# Reading a nanobody interface against RelE

Our target is the addiction module toxin RelE, from Bacteria candidate phyla: MIWQIALYTDEEGKCPVEEFLDSIPISHRAKILQRVQMLAEWGPNLPYPYSSQVEGALRELRAPYGKSQYRVLYYGDIHRVFVLLHAFRKQTDEIPEQEKQVARQRMQADQQEKGV

Our starting binder is this nanobody, numbered sequentially along its chain: EVQLVESGGGTVQPGGSLRLSCEVSGTDVTSAINGWDRQAPGKQRELVATITPDGTTLYADSVKGRFAISRDKDKNTVYLEMNNLKPEDTAVYYCDVFWWDSRKGVFVKSWGQGTQVTVSS

This is the structural model for those sequences.
């Protein structure tokens, strides 16, 4: 089955993941886009090292490029849509709590918008 | 609106070569992931090759070393060079694009109508 991929959009229509992708070099962006396509094709079965669980419903999509370690935090909603919540370049061994909190808040907002 | 038009299919003998072309409109070939899928009669559509905006390529194991994907951004065209063709390569080949549709807020995979490749003696 094919899962649809959406990006989280705030109340003002801004899309933080799109803004992040626009802010990085095209070669780095291409690596992230390749991982997004893999997520769409493989769905929930996308294995480590491409994806892994962060906490609860929150998962990370992993896109290394040279020394840069990119992450896109996402979740799967009730309609078989993966929602990309937050993208960043990982500077530490573990994902900082600040990045998880951003993704968690966006996930909760996205769920409320869908009326669950 | 994204449109894809494939050409270059045909019938060849085993060991032969073909070059498929795909003109892409409605998006820039350097801003999306382009690829080729194929579907043989009675089989599921399978990924053959992809090329990323920075030129990184990926191939199905069954075609590695025989097929090459490339693009020409001046013509907004994607190519698939197929060498040492085998009967099992017989299929309809689809050009595809995986792109961000900002109006809908989703990534979309779009296909052309396909072009027939037949490898037979």
């Amino acid at each position: 089955m094919i899962w649809q991929i959406a990006l989280y959009t705030d109340e003002e229509g801004k899309c933080p993941v799109e803004e992040f992708l626009d802010s990085i070099p095209i070669s780095h962006r291409a690596k992230i886009l390749q991982r997004v396509q893999m997520l769409a094709e493989w769905g929930p079965n996308l294995p480590y090292p491409y994806s892994s669980q962060v906490e609860g419903a929150l998962r990370e999509l992993r896109a290394p490029y040279g020394k840069s370690q990119y992450r896109v935090l996402y979740y799967g909603d009730i309609h078989r849509v993966f929602v990309l919540l937050h993208a960043f370049r990982k500077q530490t061994d573990e994902i900082p709590e600040q990045e998880k909190q951003v993704a968690r808040q966006r996930m909760q907002a996205d769920q409320q918008e869908k009326g669950v | 609106e994204v449109q894809l038009v494939e050409s270059g299919g045909g019938t060849v003998q085993p060991g032969g070569s073909l070059r498929l072309s795909c003109e892409v409109s409605g998006t820039d070939v350097t801003s999306a992931i382009n690829g080729w899928d194929r579907q043989a009669p009675g089989k599921q559509r399978e990924l053959v090759a992809t090329i990323t905006p920075d030129g990184t390529t990926l191939y199905a194991d069954s075609v590695k070393g025989r097929f090459a994907i490339s693009r020409d951004k001046d013509k907004n065209t994607v190519y698939l060079e197929m060498n040492n063709l085998k009967p099992e390569d017989t299929a309809v080949y689809y050009c595809d694009v995986f792109w961000w549709d900002s109006r809908k807020g989703v990534f979309v995979k779009s296909w052309g109508q396909g072009t027939q490749v037949t490898v037979s003696s």

The site combines a target strand, around Ile5 to Leu7, with helical surfaces from Glu18 to Glu41. The nanobody's CDR1 and CDR2 face the helical stretch from Ile26 to Gln37, while CDR3 pairs with the strand and reaches the helices beside it. Every structure and outcome here comes from computation, and none from an experiment.

## 1. T30V + S102N

We begin with T30V + S102N, and predicted binding is weaker. The binder's Thr30 in CDR1 and Ser102 in CDR3 only graze the target's Ile26 and Glu18, respectively, and neither replacement keeps a lasting contact. We can't separate their effects, and the starting sequence remains our working design.

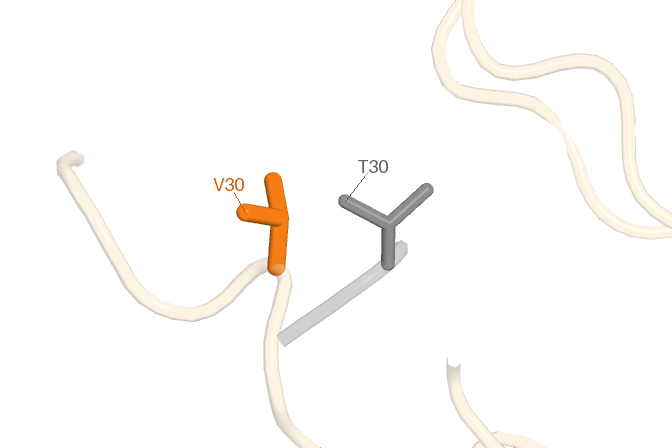
T30V, with the old side chain in gray overlaid on the new pose and the new one in orange; target residues, otherwise blue, are too distant to be drawn. Only one of the repeated predictions is pictured each time, with dashes for its possible hydrogen bonds; only those that persist from model to model count as bonds in the text.

## 2. G105K

With G105K, the modelled interaction gets stronger. Gly105 in CDR3 offers only a backbone hydrogen bond to the target's Leu7. Lysine keeps that bond, lies against the target's Cys15 and forms a salt bridge with Glu18. The added charge pairing probably outweighs a lost contact between the binder's Thr52 and the target's Gln34. This becomes the working design.

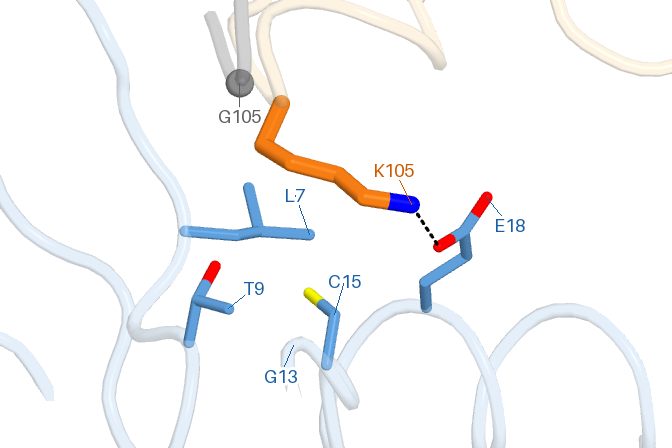
G105K with the target's Leu7, Thr9, Cys15 and Glu18.

## 3. T50N + D54H

T50N + D54H makes predicted binding much weaker. In CDR2, Thr50 has no regular partner, while Asp54 rests against the target's Ser27 and Ala30. The candidate can't be placed reliably on the target, so contacts can't tell us which mutation is responsible. We keep neither.

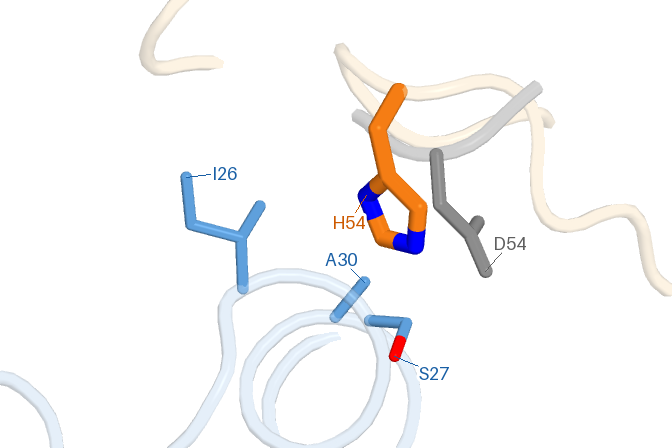
D54H with the target's Ile26, Ser27 and Ala30.

## 4. T52N

The modelled interaction weakens with T52N. Thr52 in CDR2 brushes the target's Ala30 and Gln34, whereas asparagine brushes only Gln34. A more polar side chain may suit Ala30's methyl group poorly, though such faint contacts explain little. Threonine stays.

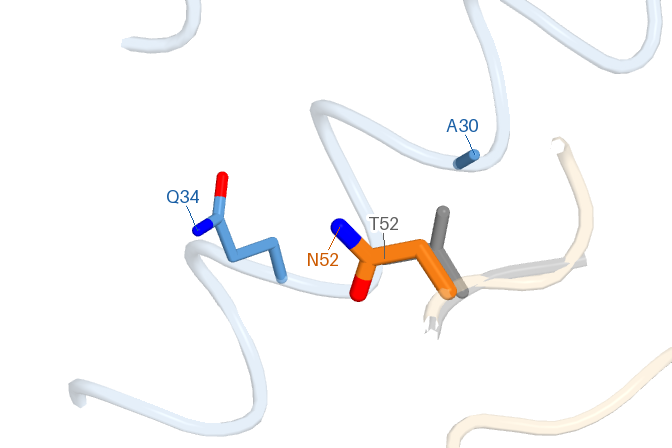
T52N beside the target's Ala30 and Gln34.

## 5. I33L

Next is I33L, and predicted binding is weaker. In CDR1, leucine retains isoleucine's contacts with the target's Leu33 and Gln37 and adds Gln34, and the binder's Leu47 reaches Gln37 too. But the binder's Thr30 and Pro53 lose the target's Ile26, and Asp54 loses Ala30. Moving the side chain's branch point seems to unsettle the neighbors, so we keep isoleucine.

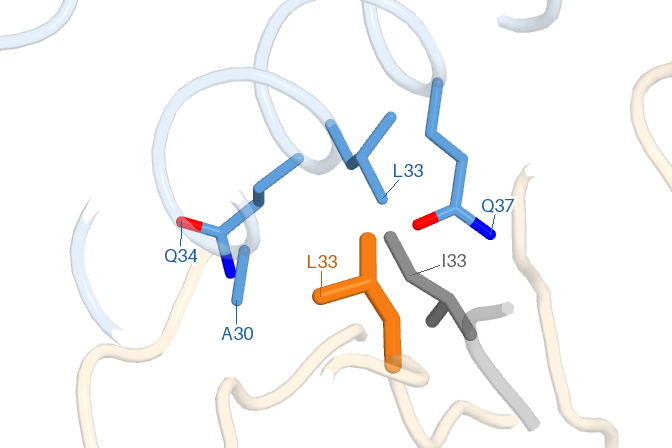
I33L among the target's Ala30, Leu33, Gln34 and Gln37.

## 6. F107L

F107L leaves the modelled interaction far weaker. Phe107 in CDR3 makes a backbone hydrogen bond with the target's Ile5 and nestles among Ile5, Leu7, Leu33 and Val36. Leucine only skims Ile5, and the nanobody binds in a different pose. This hydrophobic patch apparently needs more than leucine can fill, and we reject the candidate.

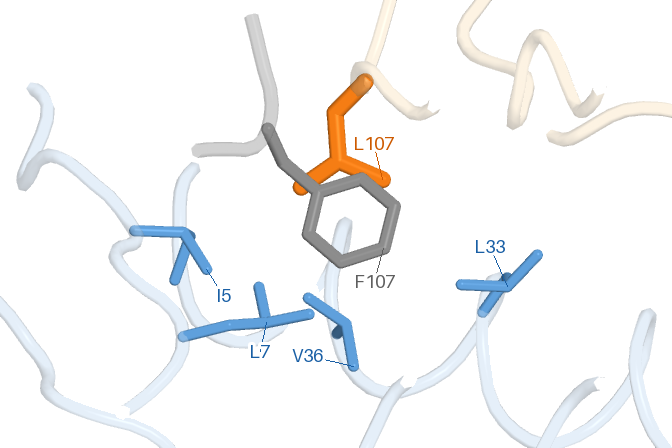
F107L with the target's Ile5, Leu7, Leu33 and Val36.

## 7. T52W

With T52W, predicted binding is weaker. Where threonine lightly touches the target's Ala30 and Gln34, tryptophan lies against Gln34, Met38 and Trp42. However, the pose shifts and the binder's Thr30 leaves the target's Ile26. The large ring may gain its contacts at the expense of the overall fit. We leave it behind.

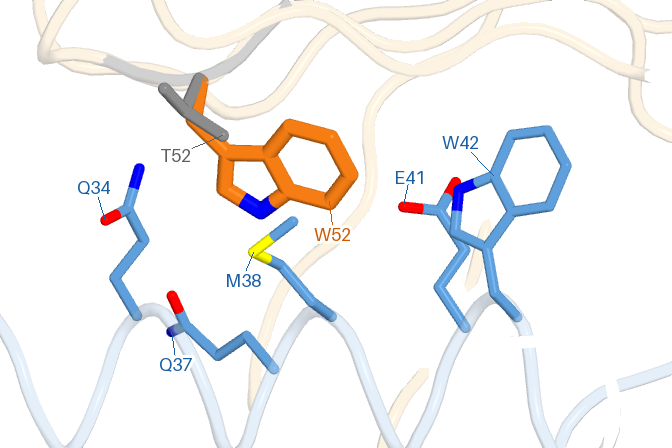
T52W with the target's Gln34, Met38 and Trp42, the old binder overlaid on the new pose.

## 8. T30S + V108I

The modelled interaction gets much weaker with T30S + V108I. Serine lacks the methyl group of the binder's Thr30 and loses its contact with the target's Ile26. Position 108 in CDR3 has no consistent target partner before or after. These contacts don't readily explain so large a drop, and the working design stands.

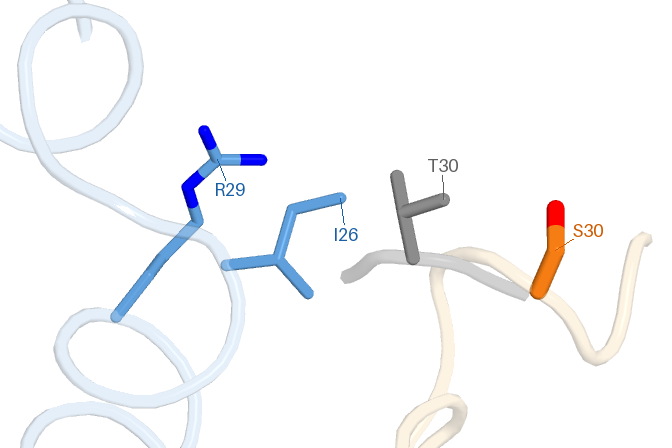
T30S near the target's Ile26 and Arg29.

## 9. V106T

V106T sharply weakens predicted binding. Val106 in CDR3 sits against Gln4 and Ala6 on the target's strand; threonine instead hydrogen-bonds to the backbone of Ile5. Elsewhere, binder contacts with the target's Ile26 disappear, and the binder's Asp37 approaches the like-charged Glu41. New contacts with the target's Trp42 and Ala30 don't appear to compensate. Valine stays.

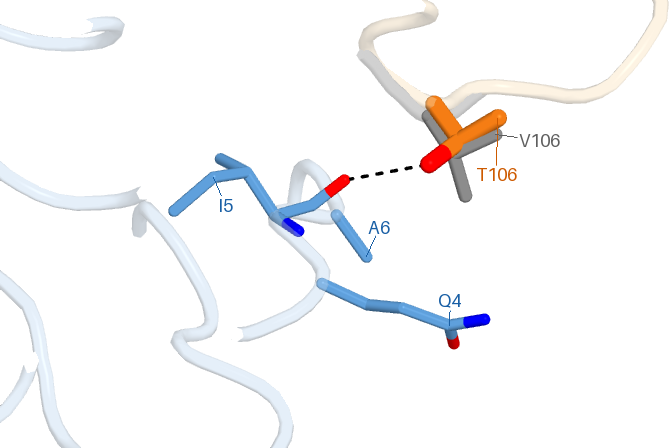
V106T against the target's Gln4, Ile5 and Ala6.

## 10. V106S

For V106S, the modelled interaction is also far weaker. Serine gives up valine's contacts with the target's Gln4 and Ala6 and just grazes Ile5. Threonine has nearly valine's shape and fares badly too, so this position probably needs a nonpolar surface. Again we keep valine.

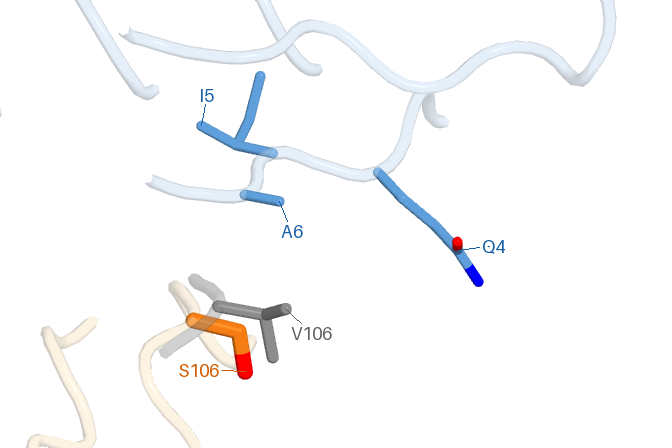
V106S alongside the target's Gln4, Ile5 and Ala6.

## 11. L58Y + K109V

Predicted binding is much weaker with L58Y + K109V. In CDR2, Tyr58 settles against the target's Lys31 and Gln34, where leucine only brushes Gln34. In CDR3, valine removes Lys109's salt bridge to the target's Glu41. The pose shifts, bringing the binder's Asp37 and Asp96 near that glutamate. Trading attraction for repulsion is a plausible cause, although neither mutation is tested alone. We drop both.

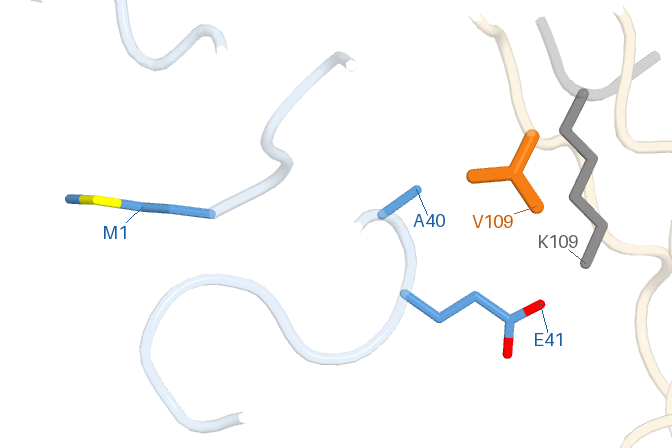
K109V with the target's Met1, Ala40 and Glu41.

## 12. S102R

S102R strengthens the modelled interaction. Serine hardly reaches the target's Glu18, but the long, positive arginine forms salt bridges with Glu18 and Asp22. These seem to outweigh its proximity to the target's Arg29. Nearby, the binder's Trp100 loses its hydrogen bond to Glu18 and gains contact with Leu21, while Ser31 hydrogen-bonds to Arg29. We carry Arg102 forward.

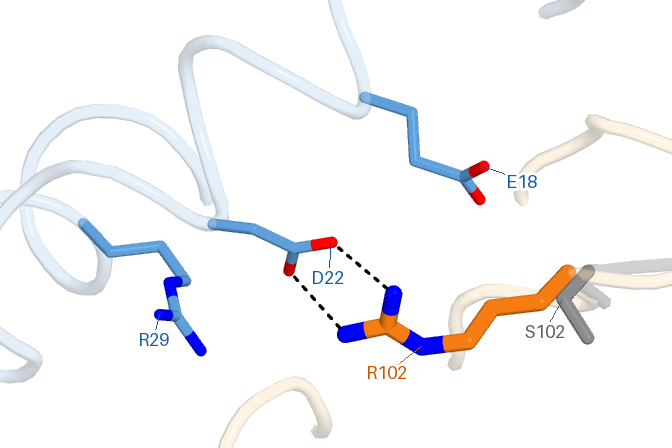
S102R with the target's Glu18, Asp22 and Arg29.

## 13. R102N + F107Y

With R102N + F107Y, predicted binding becomes far weaker. Neutral Asn102 forfeits the salt bridges to the target's Glu18 and Asp22. Tyr107 keeps phenylalanine's backbone bond and hydrophobic partners, but brings a hydroxyl into a nonpolar setting. The lost charge pairing is the visible cost, though the hydroxyl could contribute. The working design is unchanged.

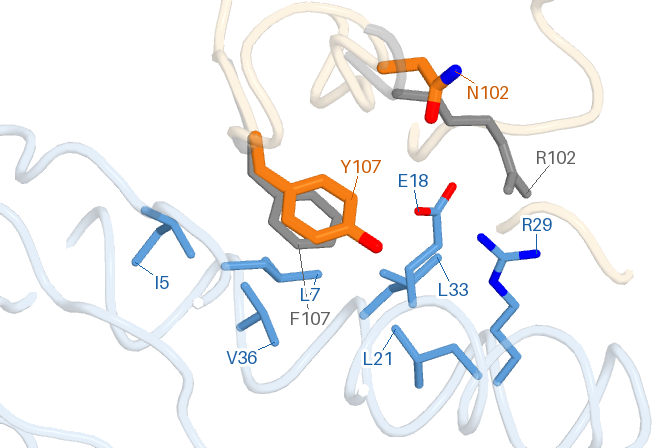
R102N + F107Y with the target's Ile5, Leu7, Glu18, Leu33 and Val36.

## 14. V106I

V106I leaves the modelled interaction about the same. Isoleucine rests on the target's Ala6 just as valine does. That fits our inference that this position wants a nonpolar side chain, with no evident reward for extra carbon. We stay with valine.

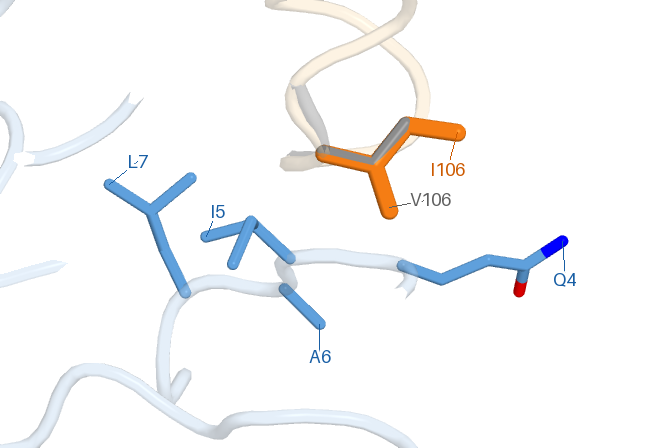
V106I with the target's Gln4, Ile5, Ala6 and Leu7.

## 15. P53I

Predicted binding is essentially unchanged by P53I. Pro53 in CDR2 sits against the target's Ala30, while isoleucine makes only glancing contact with Ile26 and Ala30. Changes elsewhere may cancel: the binder's Trp100, for example, regains its hydrogen bond to Glu18 but loses Leu7. We don't adopt this candidate.

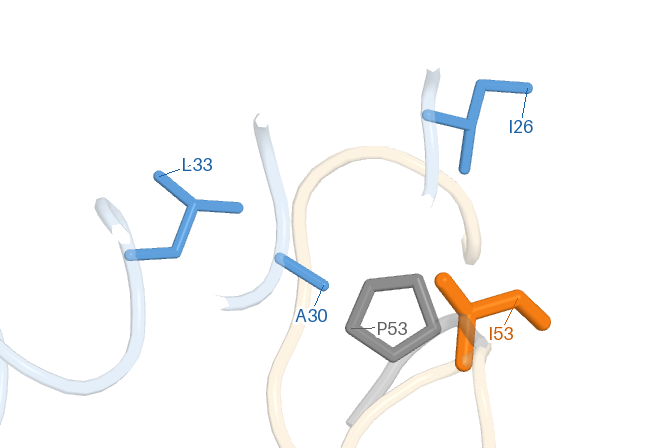
P53I near the target's Ile26, Ala30 and Leu33.

## 16. T52L + P53I

With T52L + P53I, the modelled interaction gets stronger. Leu52 turns threonine's faint contacts with the target's Ala30 and Gln34 into firm ones. Ile53 extends beyond proline's contact with Ala30 to Ile26, Arg29 and Leu33. The binder's Asp54 also gains Ile26, although Thr30 loses it.

Since P53I alone makes no difference, Leu52 appears necessary, but we can't say whether it is sufficient. Together, these mid-sized nonpolar side chains seem to fit the helix well, and the pair enters the working design.

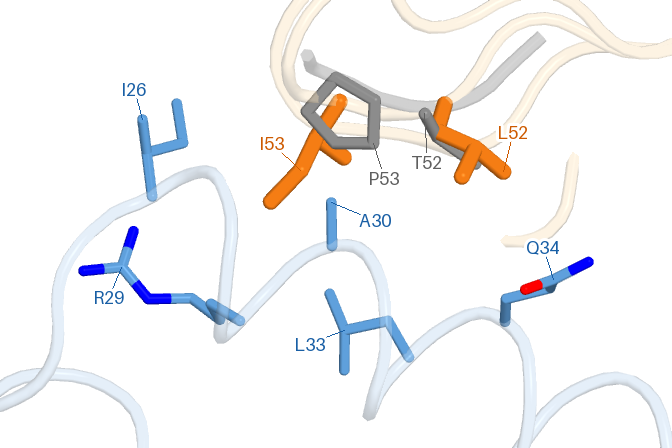
T52L + P53I along the target's Ile26, Arg29, Ala30, Leu33 and Gln34.

## 17. F98M + R102S

F98M + R102S makes predicted binding much weaker. The mutations remove a CDR3 ring that lies against the target's Val36, Gln37 and Ala40, along with arginine's salt bridges to Glu18 and Asp22. No dependable pose emerges. Earlier designs find a pose with Ser102, which casts suspicion on Met98 without isolating it. We keep neither mutation.

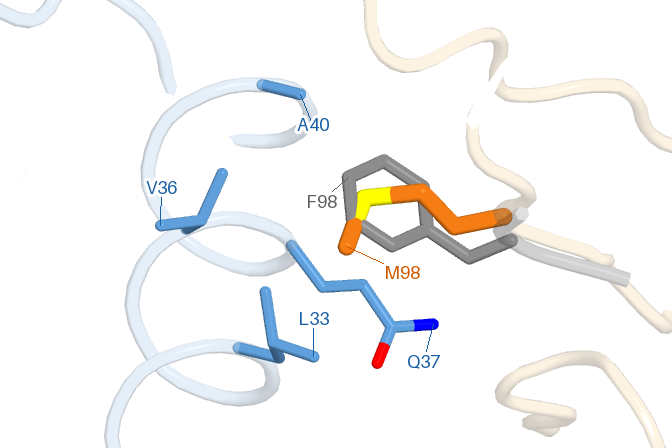
F98M with the target's Leu33, Val36, Gln37 and Ala40.

## What this target wants

The best design is candidate 16, carrying T52L + P53I + S102R + G105K. Its predicted binding is far stronger than the starting design's, and its interface is modelled with confidence.

Here is its sequence: EVQLVESGGGTVQPGGSLRLSCEVSGTDVTSAINGWDRQAPGKQRELVATILIDGTTLYADSVKGRFAISRDKDKNTVYLEMNNLKPEDTAVYYCDVFWWDRRKKVFVKSWGQGTQVTVSS

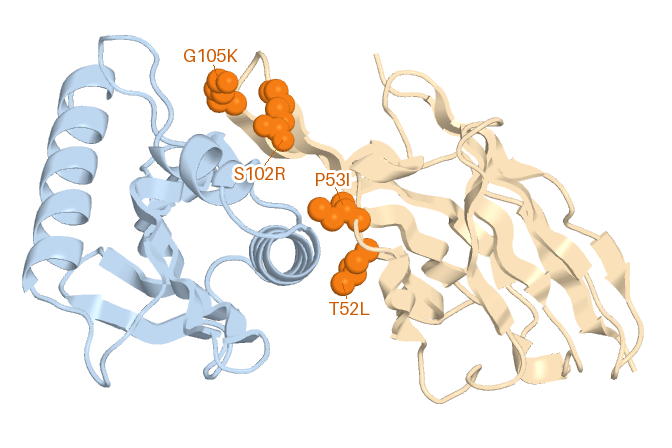
The final complex, with the target in pale blue, the binder in pale orange and the changed side chains as orange spheres.

The predictions favor a CDR3 that pairs with the target's strand through the backbones of binder positions 105 and 107. Phe107 fills the patch formed by Ile5, Leu7, Leu33 and Val36, and valine or isoleucine at 106 covers Ala6. The aromatic Phe98 and Trp100 flank this core, though neither is varied alone.

Around it, they favor long, positive side chains facing the target's acids: Arg102 for Glu18 and Asp22, Lys105 for Glu18, and probably Lys109 for Glu41. Along the helix around the target's Ala30, they favor mid-sized nonpolar residues, with the binder's Ile33 retained and Leu52 and Ile53 together.

They argue against small polar residues at 106, leucine at 33 or 107, asparagine or tryptophan at 52, and probably any change that brings binder acids near Glu41. Added contacts appear to help when the rest of the interface stays seated.